Engineer: The target is a Grimontia protein annotated as a nickel uptake substrate-specific transmembrane region, possibly one domain of it: MKKTLATALLMLAASPVFAANTDITVVPVPGGAFVTVTQDGQPLEGTEVVTKPEIFGAKVTDDQGRAFFSASPQITQRVEFSVTDTDGHKVSQTRTIERRE

The starting binder is an antibody Fv: VH: EVQLVQSGAEVKKPGESLKISCKGSGYTFTSYYIGWVRQMPGKGLEWMGIINPDSSNTRYSPSFQGQVTISADKSISTAYLQWSSLKASDTAMYYCARAPKRRSGNAFDIWGQGTMVTVSS VL: DIQMTQSPSTLSASVGDRVTITCRASQSIYKFVAWYQQRPGKAPKLLIYKASTLQSGVPSRFSGSGSGTEFTLTISSLQPDDFATYYCQHTVQGSPTLTFGQGTKVEIK

The two are predicted to dock like this:
Amino acid sequence: MKKTLATALLMLAASPVFAANTDITVVPVPGGAFVTVTQDGQPLEGTEVVTKPEIFGAKVTDDQGRAFFSASPQITQRVEFSVTDTDGHKVSQTRTIERRE
Amino acid sequence: EVQLVQSGAEVKKPGESLKISCKGSGYTFTSYYIGWVRQMPGKGLEWMGIINPDSSNTRYSPSFQGQVTISADKSISTAYLQWSSLKASDTAMYYCARAPKRRSGNAFDIWGQGTMVTVSS
Amino acid sequence: DIQMTQSPSTLSASVGDRVTITCRASQSIYKFVAWYQQRPGKAPKLLIYKASTLQSGVPSRFSGSGSGTEFTLTISSLQPDDFATYYCQHTVQGSPTLTFGQGTKVEIK
């Protein structure tokens, strides 16, 4: 009887582990990419999306968690797009970005 | 009332250690980041670093990396800033401030009253 | 690393004046900038976040605008309590630092 009331205490003591799940989606286009960042299924605004190689630069996501890259590279190459949250968790996707003719 | 209350002013000599505190009340402490900001006499605000009190994950400004330690004890809703060996150039006002975590700006919406640290021979 | 540059460093103004302070980011930060007021001997106080959103309890004579790299704080009619130092700060998540501008001191004259 009193042990079933301790179930409510167990729920409090076993605080839900809802680690923020940051996701990045990169859709390549000729010369660039559309990037969307979400956290727990919601747009993640105001986060910096960085690239490697750095020649594609960095951009900050808008109110819809979006950033657009247009670098028009001289060669087709692989580009890593990543975000890092304030906790230091990094999430990335690598895509082939074709040069724009 | 939501507030951050910092430990009292400190007068120290070079080479001494120091740990100052920032206690949060009136809100869920682990729902916000805690940042530390230095203000040298007559100077502007310098961001020192930030901690997630829930995970203890910490990020430092390059200027302060290795110079200070930021920590938190979430069981008592308290964040800390500490030096292992103070220098005269550490003389400054030190503020703690909280910032929202998810889906809101990282603006410091509540600030502690400041802790004056004076380091002199 | 995102640098924030304020101008002017100091300005002199009279009660009732319209005051404008500018902050420039070294790269586009969309609208993720905050503005703080620090009166002499006091802790900083948040005025505006996300470029133009007024913090609760802040008088409506304060406003913010801008996007991308250039942002302004405007005080429409300066009051005696507004003689203070003002700071901008970028609030971009994941940035290595949350850098402040160097400050703008608003003085009576």

Where do they meet?

Analyst: On an acidic patch of target strands and loops, around Glu45 to Glu48, Val60 to Asp63, and Thr84 to Gly88. The light chain covers the first two stretches and the heavy chain the third. Numbering is sequential along each chain, with no antibody scheme. All structures and binding outcomes here are computed, not measured. Each design is compared with the template, the best one so far.

Engineer: Does heavy-chain Asn52 to Asp make this a better binder?

Analyst: No, it is predicted to be worse. This CDR-H2 asparagine hydrogen-bonds to target Asp87. Aspartate still rests there but loses the bond and brings like charges together, which probably explains the drop. The template keeps Asn52.

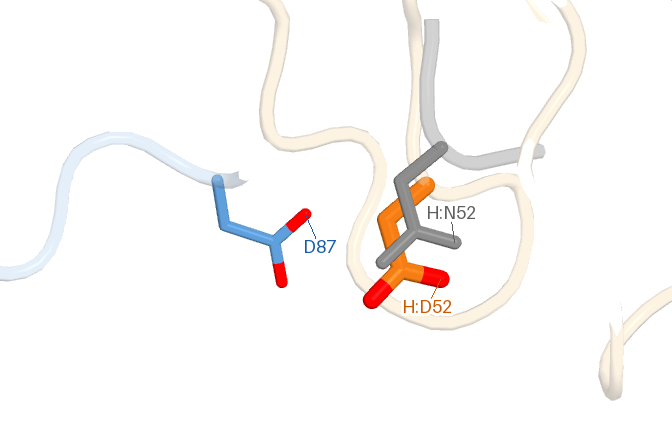
Heavy-chain Asn52 to Asp beside target Asp87, with the old side chain gray, the new one orange and target residues blue. Dashes in these pictures mark polar contacts in a single prediction; some don't hold up in repeat predictions, and the text doesn't count them.

Engineer: Say we engineer in light-chain Val33 to Leu and Pro96 to Thr. Gain, loss or no real change?

Analyst: No real change is predicted. Position 33 makes no lasting target contact either way, and threonine gives up only the proline's faint touch on target Glu48. Neither is kept.

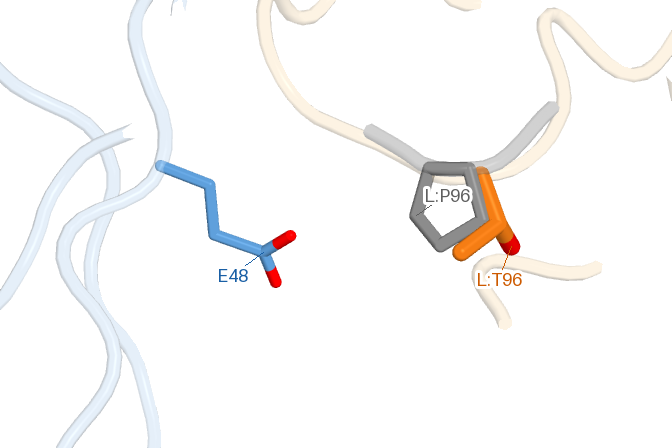
Light-chain Pro96 to Thr, with target Glu48.

Engineer: Does heavy-chain Tyr33 to Asp, together with Arg59 to Tyr, reduce binding?

Analyst: Yes, predicted binding falls. In the template, Tyr33 in CDR-H1 lies against target Thr86, and Arg59 in CDR-H2 skims Thr84 to Thr86 and Gly88. The variant cannot be placed reliably, so its contacts are unknown. Adding an acid and removing a base may suit this acidic surface poorly, but I cannot separate their effects. Both are dropped.

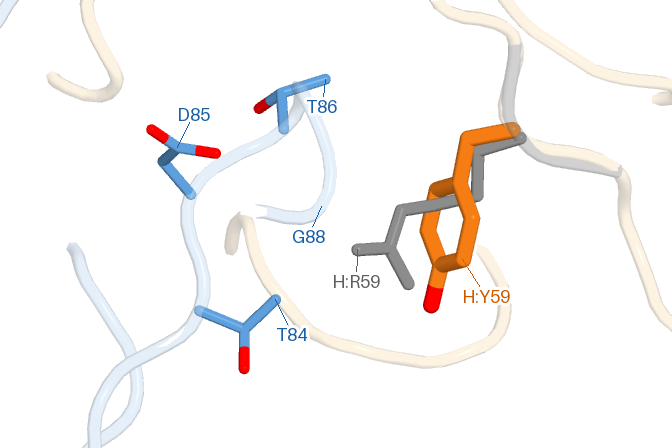
Heavy-chain Arg59 to Tyr near target Thr84, Asp85, Thr86 and Gly88, with the variant laid onto the earlier design's pose.

Engineer: Compare heavy-chain Asn57 to Ser with the template. Which binds more tightly?

Analyst: Neither; they look equivalent in the predictions. Both side chains lie against target Asp87 and hydrogen-bond to its backbone, so a smaller polar residue seems able to do this CDR-H2 job. Asn57 stays.

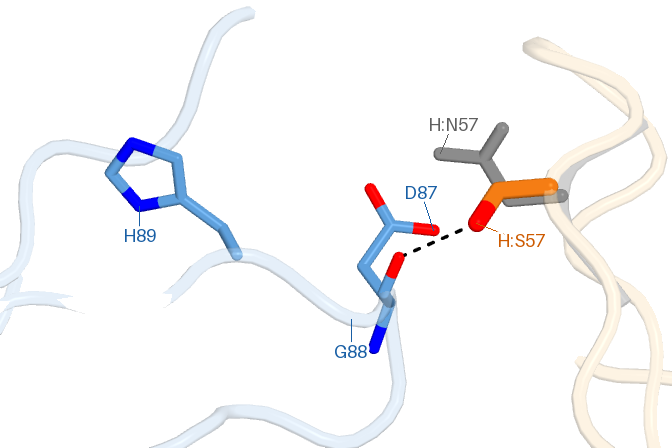
Heavy-chain Asn57 to Ser, with target Asp87, Gly88 and His89.

Engineer: Can I order light-chain Ser28 to Thr plus Tyr30 to Leu without worrying about losing binding?

Analyst: Yes, binding is predicted to hold steady. In CDR-L1, position 28 only grazes target Val60 either way. Tyr30 lies against target Asp62 and Asp63, hydrogen-bonding to the latter, whereas leucine sits against Val60 and Asp62. Heavy-chain Arg59 also settles onto target Asp87 and Gly88, while heavy-chain Asn57 loses its bond to the Asp87 backbone. The template is unchanged.

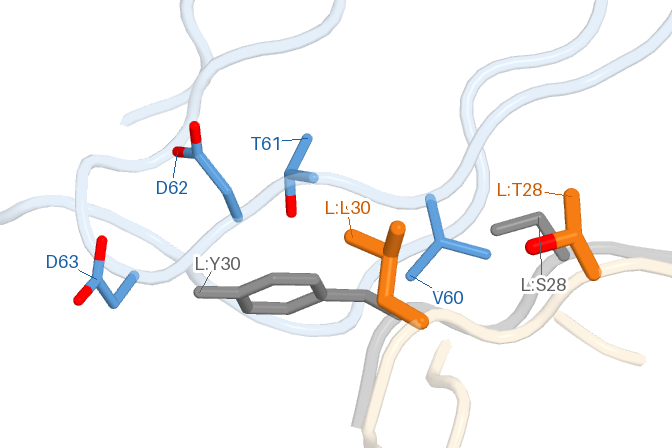
Light-chain Tyr30 to Leu and Ser28 to Thr, with target Val60, Thr61, Asp62 and Asp63.

Engineer: Does light-chain Tyr30 to Leu alone make a better binder?

Analyst: Yes, in the predictions it does, and it becomes the template. Leucine again trades the contacts with target Asp63 for packing against Val60, a nonpolar spot among the acids. That greasy contact may be worth more than an exposed hydrogen bond. Thr28 apparently offsets the benefit in the previous design, though its own contacts don't show why.

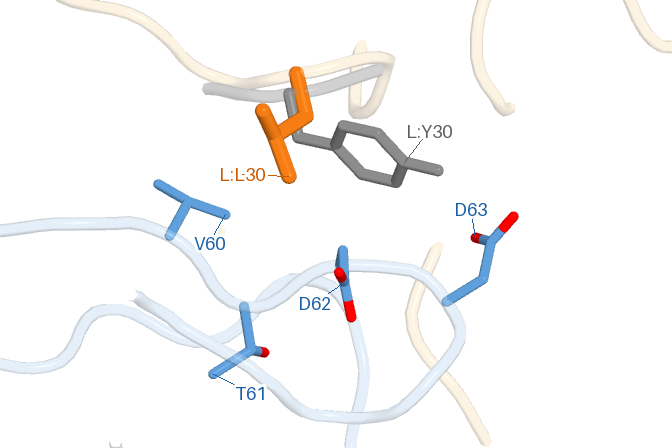
Light-chain Tyr30 to Leu, with target Val60, Thr61, Asp62 and Asp63.

Engineer: Suppose we put in light-chain Lys31 to Asp. Gain, loss or no real change?

Analyst: A predicted loss. This CDR-L1 lysine forms a salt bridge with target Asp63, while aspartate holds no lasting contact. Reversing the charge probably replaces attraction with repulsion. Lys31 stays.

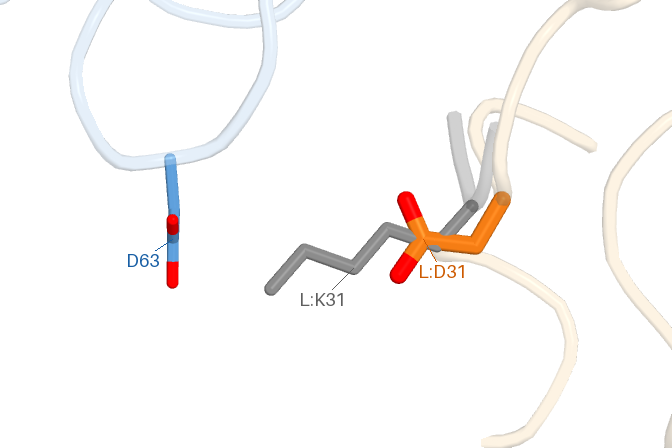
Light-chain Lys31 to Asp, with target Asp63.

Engineer: Does heavy-chain Asn52 to Leu, with light-chain Ser28 to Tyr, reduce binding?

Analyst: Yes, it is predicted to. Leucine touches target Asp87 but cannot hydrogen-bond to it, and tyrosine merely grazes target Val60, as serine does. Heavy-chain Asn57 stops packing against Asp87, although heavy-chain Lys101 gains a salt bridge there and light-chain Gln93 reaches target Thr86. Either substitution could be responsible, and neither is kept.

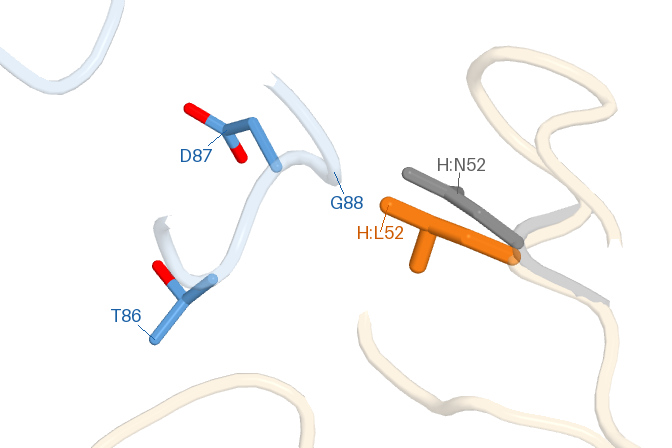
Heavy-chain Asn52 to Leu near target Thr86, Asp87 and Gly88, with the old binder laid onto the new pose.

Engineer: Now pair heavy-chain Asn52 to Leu with light-chain Ser95 to Tyr. Which binds more tightly, that or the template?

Analyst: They are predicted to be about equal. Leu52 again gives up the hydrogen bond to target Asp87, while Tyr95 in CDR-L3 turns a faint touch on target Glu48 into packing. Light-chain Gln93 shifts from target Thr47 toward Thr86, bonding to the Thr84 and Asp85 backbone, and light-chain Gln27 loses its bond to Glu48. Gains and losses may cancel, so Leu52 is tolerable in some company. The template stands.

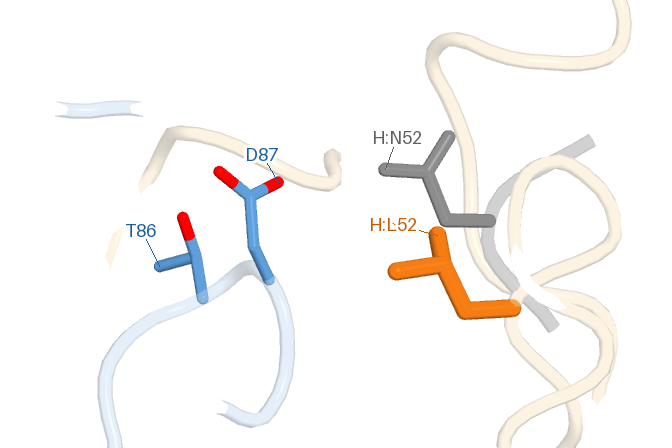
Heavy-chain Asn52 to Leu, with target Thr86 and Asp87.

Engineer: Is heavy-chain Tyr33 to His safe to order?

Analyst: Yes, predicted binding holds steady. Histidine keeps the packing against target Thr86 and adds hydrogen bonds to Thr86 and Asp87, and light-chain Gln93 also meets Thr86. The extra bonds bring no clear gain, perhaps because they replace bonds to water. Tyr33 stays.

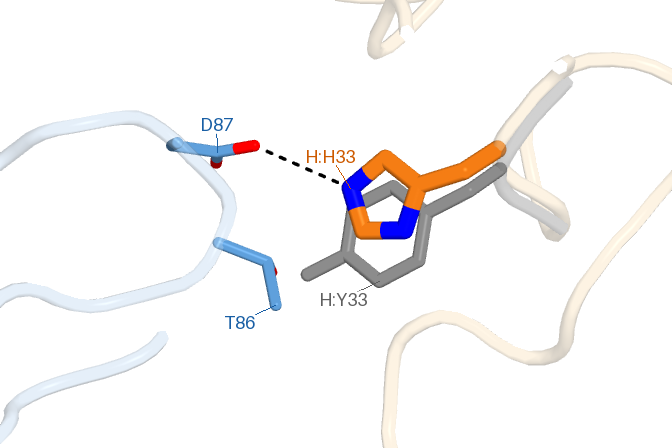
Heavy-chain Tyr33 to His, with target Thr86 and Asp87.

Engineer: Do heavy-chain Pro100 to Leu and Arg103 to Gly make a better binder?

Analyst: No, it is predicted to be no different. In CDR-H3, position 100 has no lasting target contact either way, and 103 only brushes target Glu45 as arginine or glycine. Neither side chain seems to carry much here, and the template keeps both originals.

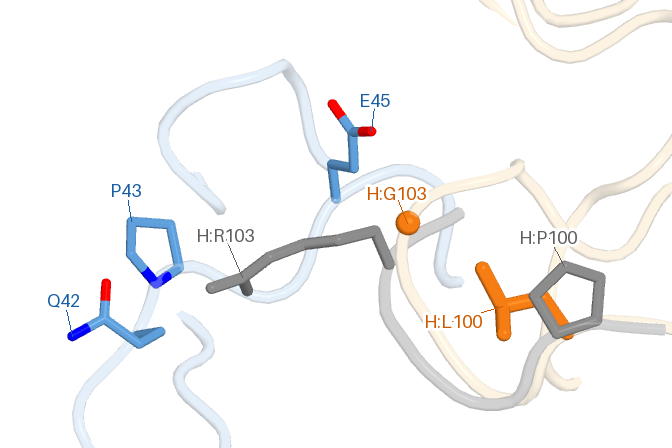
Heavy-chain Arg103 to Gly and Pro100 to Leu, with target Gln42, Pro43 and Glu45.

Engineer: Say we engineer in heavy-chain Asp54 to Ser. Gain, loss or no real change?

Analyst: No real change is expected. This CDR-H2 aspartate just skims target Val17, and serine makes no lasting contact. Removing a negative charge apparently does little when it isn't pressed against a target acid. Asp54 stays.

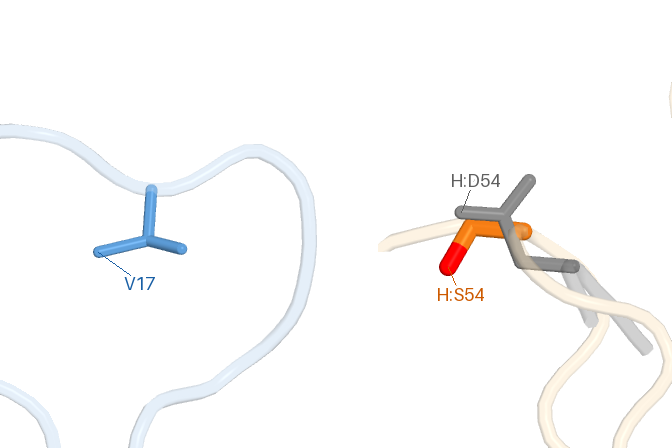
Heavy-chain Asp54 to Ser, with target Val17.

Engineer: Does light-chain Phe32 to Ile reduce binding?

Analyst: Yes, the predicted loss is large. The CDR-L1 phenylalanine lies across target Glu45, Gly46 and Val60. With isoleucine, no dependable binding arrangement emerges. Glycine leaves the backbone exposed, and a flat ring probably covers that surface as a branched side chain cannot. The template keeps Phe32.

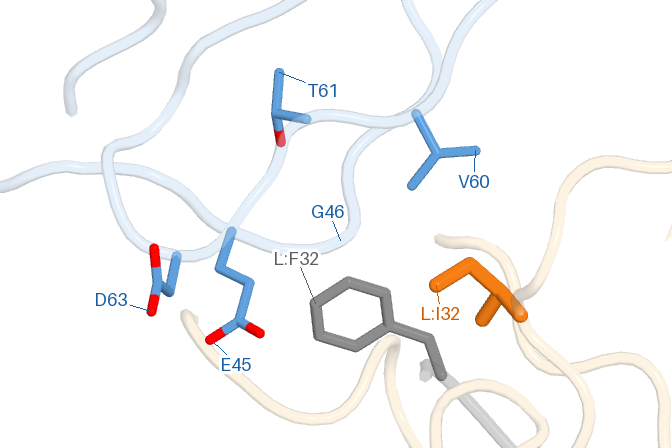
Light-chain Phe32 to Ile, with target Glu45, Gly46, Val60, Thr61 and Asp63.

Engineer: Compare light-chain Phe32 to Tyr with the template. Which binds more tightly?

Analyst: The tyrosine variant, by prediction, and it becomes the template. It keeps the ring's packing against target Glu45, Gly46 and Val60 and adds hydrogen bonds to Glu45 and Asp63. Heavy-chain Arg102 also gains a bond to the target Gln39 backbone. The ring seems to supply the fit while the hydroxyl engages the polar rim.

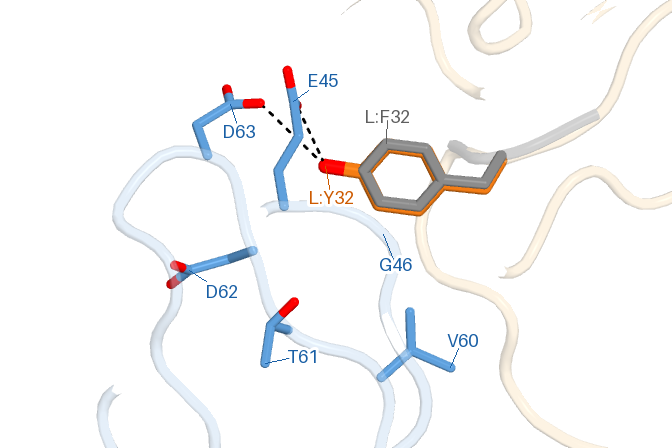
Light-chain Phe32 to Tyr, with target Glu45, Gly46, Val60, Thr61, Asp62 and Asp63.

Engineer: Can I order heavy-chain Tyr33 to Gly plus Gly105 to Pro without losing binding?

Analyst: Yes, binding is predicted to improve, and both enter the template. Gly33 gives up tyrosine's contact with target Thr86, while Pro105 in CDR-H3 packs against target Glu45 and Gly46, where glycine has no lasting contact. Light-chain Gln93 gains packing against Thr86 and a bond to the target Thr84 backbone, and heavy-chain Asn52 eases off target Asp87. Freed space or a stiffer loop could help, but neither substitution is tested alone.

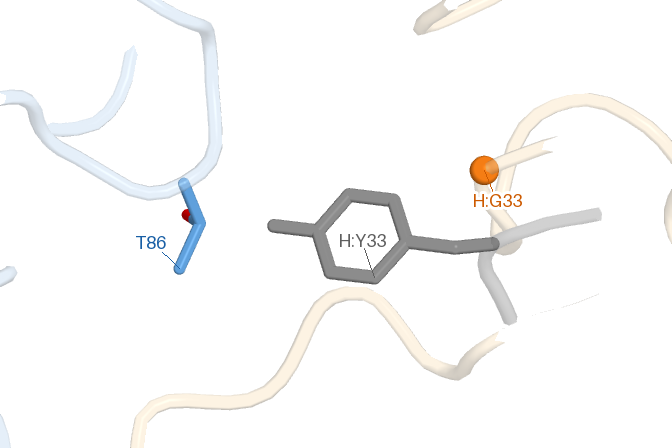
Heavy-chain Tyr33 to Gly, with target Thr86.

Engineer: Do heavy-chain Asn52 to Leu and Pro105 to Arg make a better binder?

Analyst: No, predicted binding is about the same. Leucine packs against target Asp87, which Asn52 now only grazes, while arginine loses proline's contacts with target Glu45 and Gly46. Heavy-chain Arg102 gains a salt bridge to Asp87, and light-chain Tyr32 a hydrogen bond to target Asp63. Either these compensate or the proline's packing is dispensable. The template is unchanged.

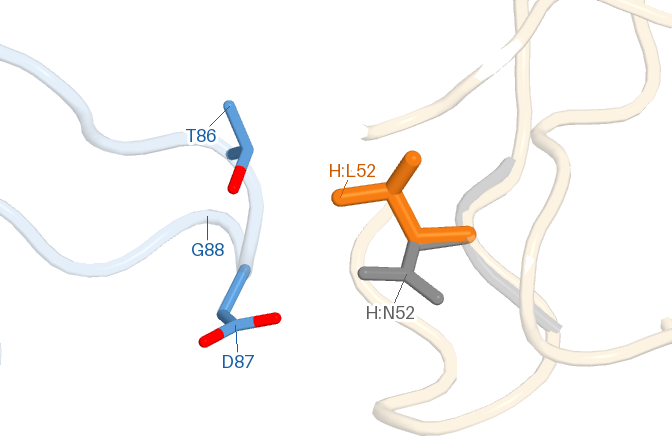
Heavy-chain Asn52 to Leu, with target Thr86, Asp87 and Gly88.

Engineer: Say we make light-chain Pro96 to Thr and Thr97 to Pro. Gain, loss or no real change?

Analyst: A predicted gain, and both are carried forward. Local contacts don't explain it: position 96 still just brushes target Glu48, and 97 has no lasting target contact. The new contacts come from the heavy chain, where Ser55 meets target Asp87, Asn57 bonds to the target Thr86 backbone, and the Lys101 backbone bonds to Thr86. Moving the proline may reshape CDR-L3 and reseat the binder.

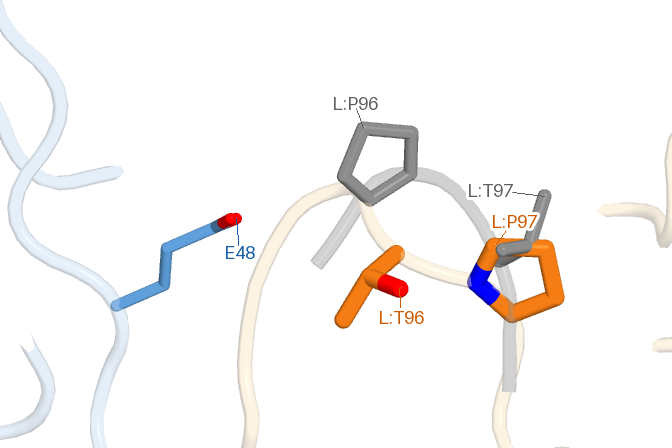
Light-chain Pro96 to Thr and Thr97 to Pro, with target Glu48.

Engineer: Does heavy-chain Lys101 to Asn reduce binding?

Analyst: No, predicted binding holds. Asparagine loses lysine's packing against target Thr86 but keeps the hydrogen bond, which comes from the binder's backbone. That suggests this CDR-H3 position matters more for its main chain than its charge. Lys101 stays.

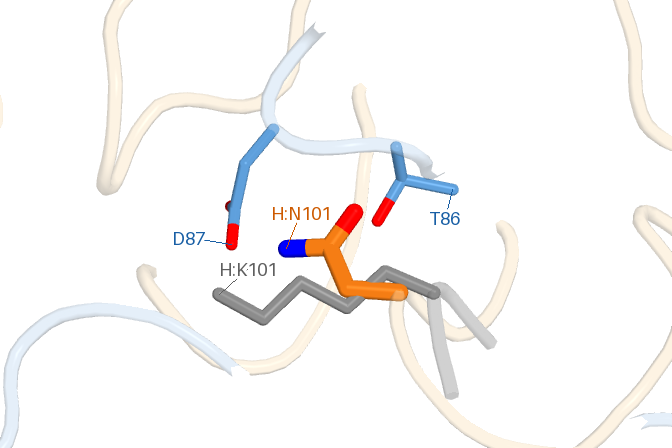
Heavy-chain Lys101 to Asn, with target Thr86 and Asp87.

Engineer: Which design is best overall?

Analyst: The one with heavy-chain Gly33 and Pro105 and light-chain Leu30, Tyr32, Thr96 and Pro97. It is predicted to bind far better than the start, with a confidently modelled interface.

Its sequence is: VH: EVQLVQSGAEVKKPGESLKISCKGSGYTFTSYGIGWVRQMPGKGLEWMGIINPDSSNTRYSPSFQGQVTISADKSISTAYLQWSSLKASDTAMYYCARAPKRRSPNAFDIWGQGTMVTVSS VL: DIQMTQSPSTLSASVGDRVTITCRASQSILKYVAWYQQRPGKAPKLLIYKASTLQSGVPSRFSGSGSGTEFTLTISSLQPDDFATYYCQHTVQGSTPLTFGQGTKVEIK

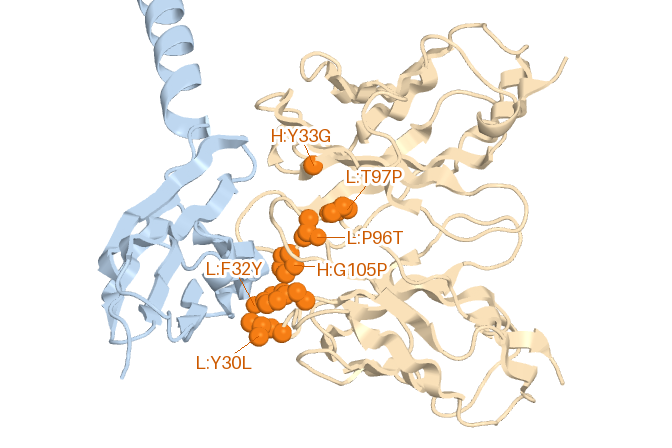
The whole final complex, with the target pale blue, the binder pale orange and side chains that differ from the start as orange spheres.

Engineer: So what does this target want from a binder?

Analyst: On the light chain, the predictions favor an aromatic ring at 32 over target Gly46 and Val60, preferably tyrosine, and leucine at 30 against Val60. They favor a positive charge at 31 for target Asp63, and Lys50 likewise pairs with target Glu45. Light-chain Val92 packs against target Glu48 and Val60, while Gln93 pairs backbone to backbone with Gly46 and Glu48, though Lys50, Val92 and Gln93 are never varied.

On the heavy chain, the best model surrounds target Thr86 and Asp87 with small, neutral hydrogen-bonding side chains at 52, 55 and 57, plus the backbone of 101. Heavy-chain Gly33 with Pro105, and light-chain Thr96 with Pro97, are supported only as pairs. The predictions disfavor acids facing target Asp63 or Asp87 and, most strongly, replacing the ring at light-chain 32 with isoleucine.